Biochemist: The target is a protein from Actinomycetota containing a glycoside-hydrolase family GH114 TIM-barrel domain. What site does our 94-residue minibinder cover?

Target sequence: MRLTGLFLALALAVSGCAADATRPTTNVSAAAGTSSPAPEVSPQATTPLARIWKPTQGLSWQLQYVGALAATDAQVVDLDGVETTKAQVATLHAQGKKVICYFSAGSWENWRPDRKKFPKSAIGKKLDGWPDERWLDIRQLKRLMPIMSKRLDQCRDKGFDAVDPDNMDGYANAPTGFPLKSKHSLAYLKALAKAAHARGLAIGLKNALALLPKATSAVEFAVNEQCLQYHECGVYAGFVAAGKPVFHVEYSGTIAGICAARPAGFSTVRKHLNLDAWAQYC

Starting binder: RPRRELTKEEQEAQDQFKAAMKLFEELKDAGNLTLELAELFLKVIKAYRAEAVKKKFPEELIIGADVGLKEVEPVYEILKKHGKEEFRRVYAKR

Structural biologist: The binder's N-terminus reaches among the target's Trp130, Asp166 and Glu225. Its helices cover the target's Tyr230 and His231 and a hydrophobic helix carrying Phe7 and Leu10. All structures and binding outcomes here are computational estimates, and none has been measured.

Biochemist: Each trial alters the best binder so far, the parent. What does histidine in place of Lys93 do?

Structural biologist: Lys93, in a loop, only grazes the target's Thr26. The variant scores about level with the parent, which stays. Histidine rests against Thr26, but that contact seems to matter little.

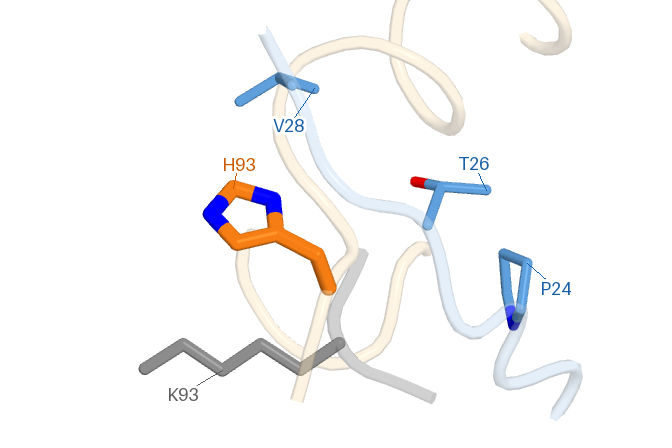
Histidine (orange) in place of Lys93 (gray), with target Pro24, Thr26 and Val28 (blue). Here and below, any dashes link polar atoms that lie close in one sampled model; the text follows the consensus of the predictions, so the two can differ.

Biochemist: What about histidine in place of Arg1, with asparagine in place of Arg3?

Structural biologist: These loop arginines form salt bridges with the target's Asp169 and Glu232, respectively. The variant is expected to be a much weaker binder. Backbone hydrogen bonds survive and His1 bonds to the target's Glu133, but both bridges vanish. Losing positive charge beside acidic residues probably hurts, though neither substitution is isolated.

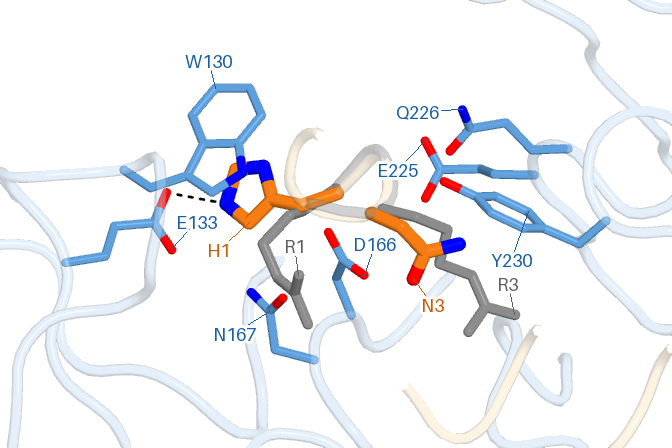
Histidine and asparagine in place of Arg1 and Arg3, with target Trp130, Glu133 and Tyr230.

Biochemist: And valine in place of Ala47, with tyrosine in place of Glu71?

Structural biologist: Ala47, in helix 2, brushes the target's Leu3 and Leu6, while Glu71, in helix 3, hydrogen-bonds to its His231. This pair scores far below the parent. No reliable arrangement of the complex emerges, so contacts cannot tell us which substitution is responsible.

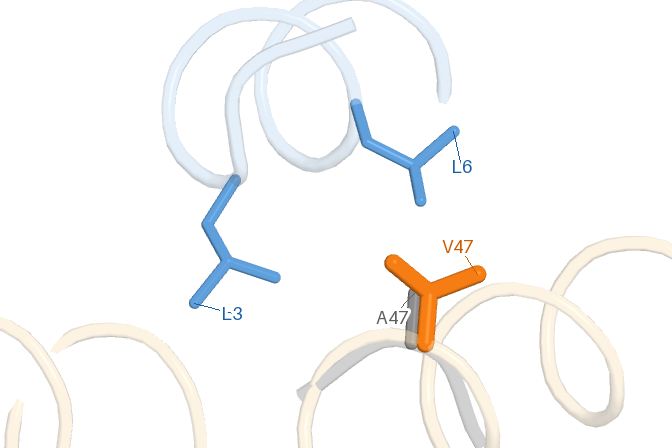
Valine in place of Ala47, overlaid on the parent's pose, with target Leu3 and Leu6.

Biochemist: How does isoleucine in place of Met21 fare?

Structural biologist: Met21, in helix 1, lies against the target's His231. The variant scores above the parent and replaces it. Isoleucine keeps that contact, and the binder's Glu71 now also packs against His231. A stiffer, branched side chain may seat the ring better.

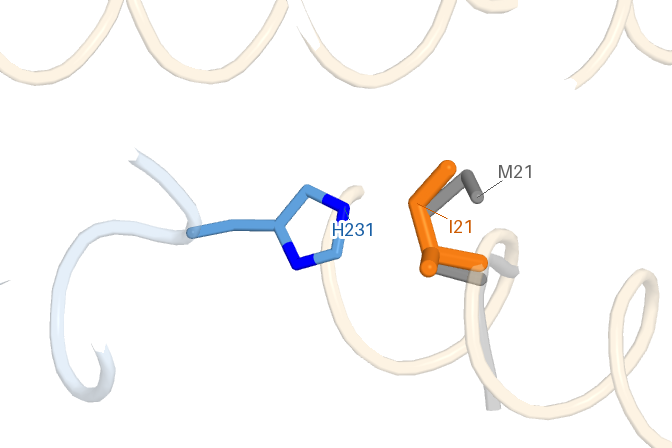
Isoleucine in place of Met21, with target His231.

Biochemist: What happens with lysine in place of Arg1?

Structural biologist: In this parent, Arg1 touches the target's Trp130, pairs with Glu133 and bonds through its backbone to Asp166 and Glu225. Predicted binding is essentially unchanged, so arginine stays. Lysine keeps those interactions and adds the target's Tyr102 and Leu127 as partners. Either long, positive side chain seems to serve.

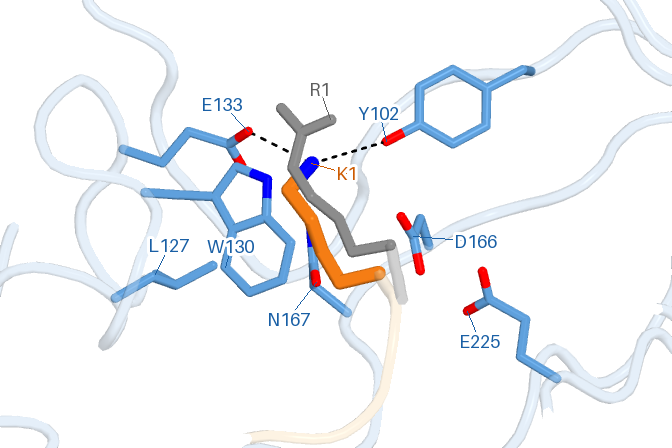
Lysine in place of Arg1, with target Tyr102, Trp130 and Glu133.

Biochemist: And tyrosine in place of Glu71 by itself?

Structural biologist: Glu71 both hydrogen-bonds to and leans on the target's His231. The variant scores far below the parent, again with no trustworthy placement. A bulky ring probably cannot replace the carboxylate there, which could also account for the result alongside Val47.

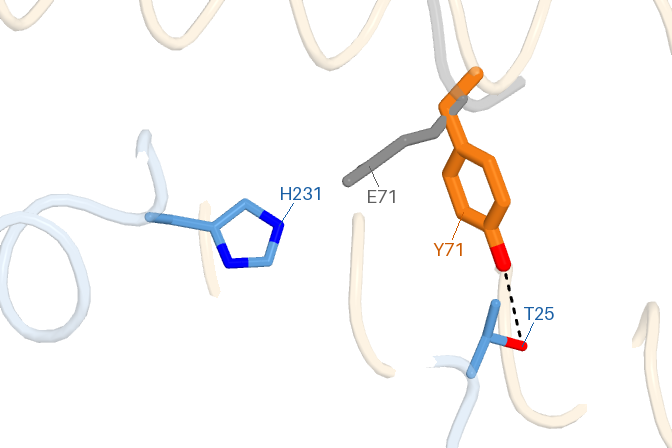
Tyrosine in place of Glu71, with target Thr25 and His231.

Biochemist: What about methionine in place of Lys18?

Structural biologist: From helix 1, Lys18 hydrogen-bonds to the backbone of the target's Gln229. This design is expected to be a stronger binder and becomes the parent. Methionine trades that bond for packing against the target's His231, suggesting that nonpolar cover there is worth more.

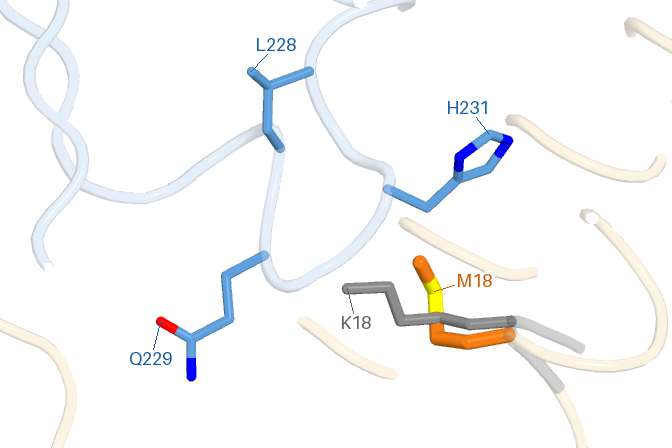
Methionine in place of Lys18, with target Leu228, Gln229 and His231.

Biochemist: How about asparagine in place of Arg1?

Structural biologist: Arg1 here rests on the target's Trp130, its backbone bonded to Asp166 and Glu225. The variant scores below the parent. Asparagine keeps these contacts and adds hydrogen bonds to the target's Glu133 and Asn167, but those probably cannot repay the lost charge in an acidic pocket.

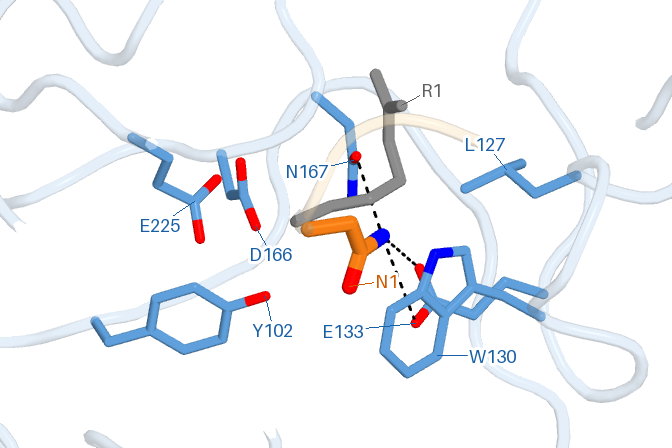
Asparagine in place of Arg1, with target Trp130, Glu133 and Asn167.

Biochemist: What does tyrosine in place of Gly64 do?

Structural biologist: Gly64, in helix 3, skims the target's Tyr230, His231 and Glu232. The result is expected to be a far weaker binder. Tyrosine meets the target's Leu209 and Val235 and bonds to Glu232, but the binder shifts, gaining some contacts while its Arg1 loses its hold. There is probably no room for a ring in the original arrangement.

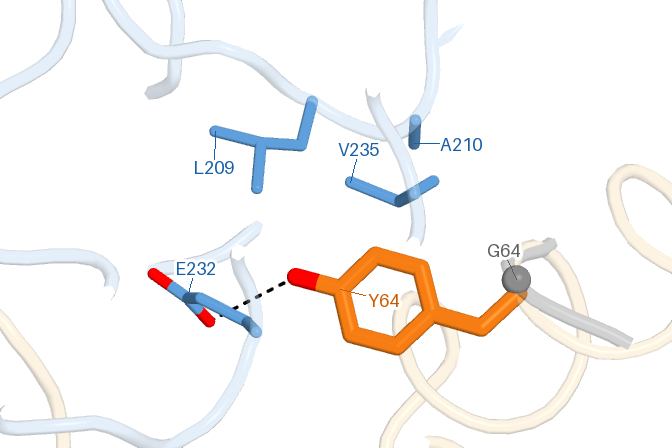
Tyrosine in place of Gly64, with the parent overlaid on the variant's pose, near target Leu209, Glu232 and Val235.

Biochemist: And phenylalanine in place of Met18?

Structural biologist: Met18 sits against the target's His231. This trial scores far below the parent. Phenylalanine spreads across the target's Gln229, Tyr230 and His231, but the binder's Ile21 loses His231 and its Tyr48 loses the target's Phe7. The rigid ring may crowd a space that flexible methionine fits.

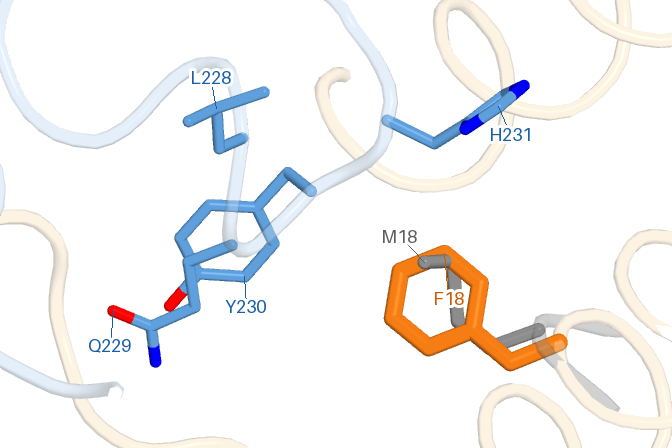
Phenylalanine in place of Met18, with target Gln229, Tyr230 and His231.

Biochemist: What comes of lysine in place of Glu59?

Structural biologist: Glu59, in helix 3, touches the target's Ala172. A much weaker binder is expected. Lysine touches Ala172 too, so the contacts don't explain it, although the charge reversal may matter.

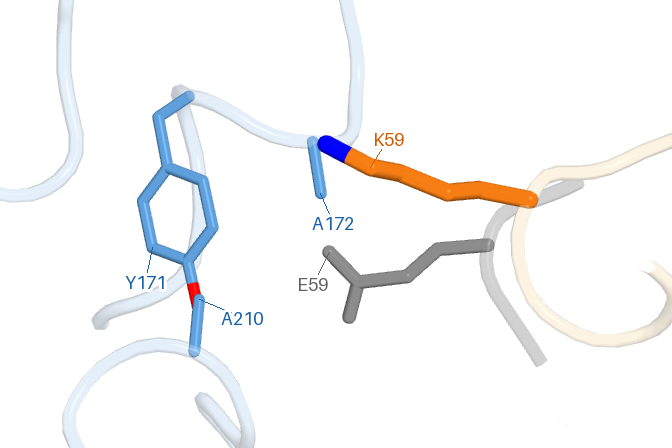
Lysine in place of Glu59, with target Tyr171, Ala172 and Ala210.

Biochemist: How does asparagine in place of Val67 fare?

Structural biologist: Val67, in helix 3, nestles against the target's His231, Glu232 and Gly234. The variant scores far below the parent. Asparagine still touches Gly234 and hydrogen-bonds to the backbone of the other two. Those bonds probably fail to offset the lost packing and the cost of burying an amide.

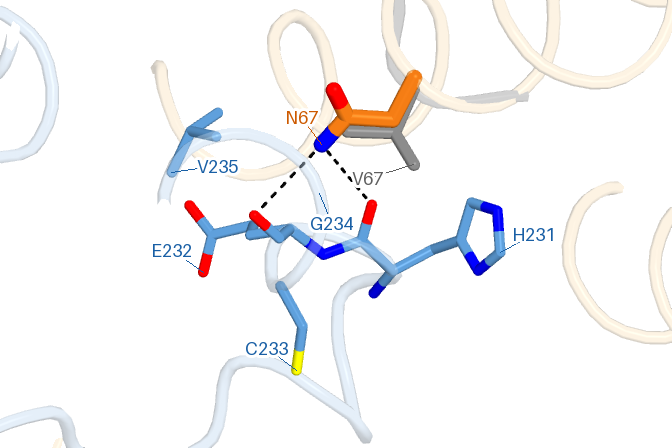
Asparagine in place of Val67, with target His231, Glu232 and Gly234.

Biochemist: And leucine in place of Val44?

Structural biologist: Val44, in helix 2, contacts the target's Leu6, Phe7 and Leu10. The designs score about alike, so valine stays. Leucine keeps Leu6 and Phe7, while the binder's Leu23 picks up Leu10 and some other packing is lost. This greasy surface seems to tolerate modest rearrangement.

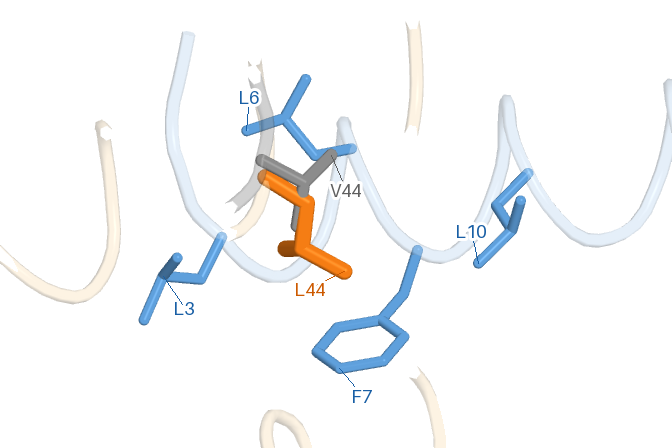
Leucine in place of Val44, with target Leu6, Phe7 and Leu10.

Biochemist: What about glycine in place of Gln16, with alanine in place of Phe41?

Structural biologist: Gln16, in helix 1, bonds to the target's Thr4 and touches Phe7; Phe41, in helix 2, covers the target's Leu10. Together the substitutions score far below the parent. Glycine hardly reaches Phe7, alanine makes no lasting contact, and the binder's Ala20 loses Phe7. Lost packing or a glycine-loosened helix could be responsible, and the effects cannot be separated.

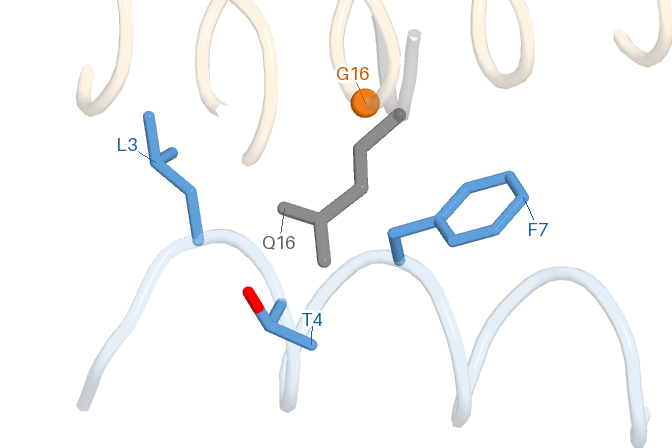
Glycine in place of Gln16, with target Leu3, Thr4 and Phe7.

Biochemist: And tryptophan in place of Phe17, with glycine in place of Leu61?

Structural biologist: Phe17, in helix 1, meets the target's His231, and Leu61, in helix 3, its Tyr230. This variant is expected to be a far weaker binder. Tryptophan retains His231, but glycine gives up Tyr230. The binder's Glu60 also leaves Tyr230 and sits near the target's like-charged Asp169. Lost packing, repulsion or the larger ring might each contribute.

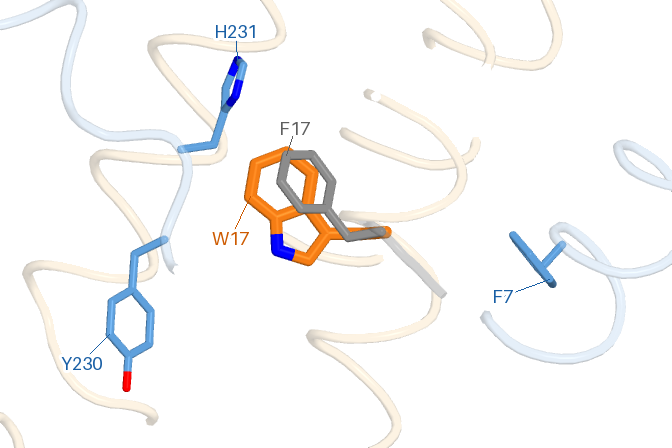
Tryptophan in place of Phe17, with target Phe7, Tyr230 and His231.

Biochemist: What happens with lysine in place of Arg1 and glutamine in place of Glu60?

Structural biologist: Arg1 engages the target's Trp130, Asp166 and Glu225, while Glu60, in helix 3, lies against its Tyr230 and Glu232. The pair scores above the parent and is kept. Lys1 adds contact with the target's Leu127, a salt bridge to Glu133 and a backbone bond to Asn207. Gln60 keeps only Tyr230. Lysine alone made little difference in an earlier parent, so relieving repulsion near Glu232 may help, but no trial isolates glutamine.

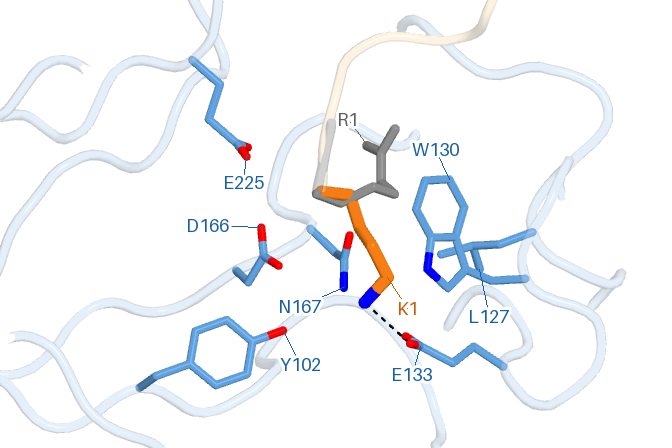
Lysine in place of Arg1, with target Leu127, Trp130 and Glu133.

Biochemist: Which design is best overall?

Structural biologist: That one, carrying Lys1, Met18, Ile21 and Gln60. It is expected to be a much stronger binder than the starting design.

Final binder: KPRRELTKEEQEAQDQFMAAIKLFEELKDAGNLTLELAELFLKVIKAYRAEAVKKKFPEQLIIGADVGLKEVEPVYEILKKHGKEEFRRVYAKR

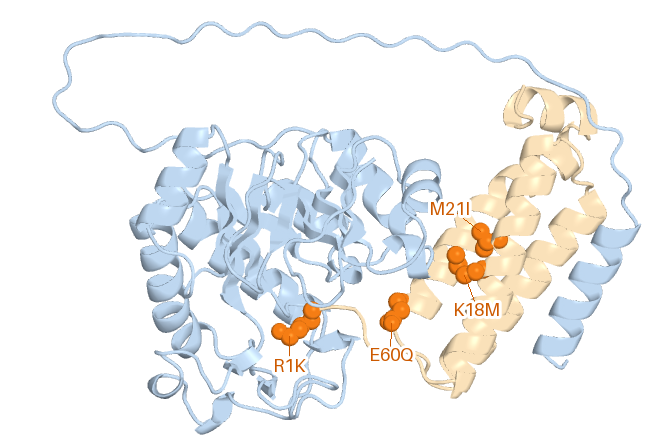
The final complex, target pale blue and binder pale orange, with side chains changed from the start as orange spheres.

Biochemist: So what does this target want from a binder?

Structural biologist: The predictions favor lysine or arginine at binder position 1, in the acidic pocket beside the target's Trp130, with the binder's Arg3 pairing with the target's Glu232. Around the target's His231, they favor nonpolar cover from the binder's Phe17, Met18, Ile21 and Val67, plus a hydrogen bond from Glu71. The binder's Gln60 and Leu61 suit the target's Tyr230, while its Gln16, Phe41 and either valine or leucine at 44 line the target's hydrophobic helix. Evidence for binder positions 3, 16, 17, 41, 60 and 61 comes only from paired substitutions.

In the binder, the predictions argue against aromatic rings at 18, 64 or 71, asparagine at 1 or 67, lysine at 59 and, less certainly, trimming interface side chains to glycine or alanine. They favor a snug fit and suitable charge over simply adding contacts.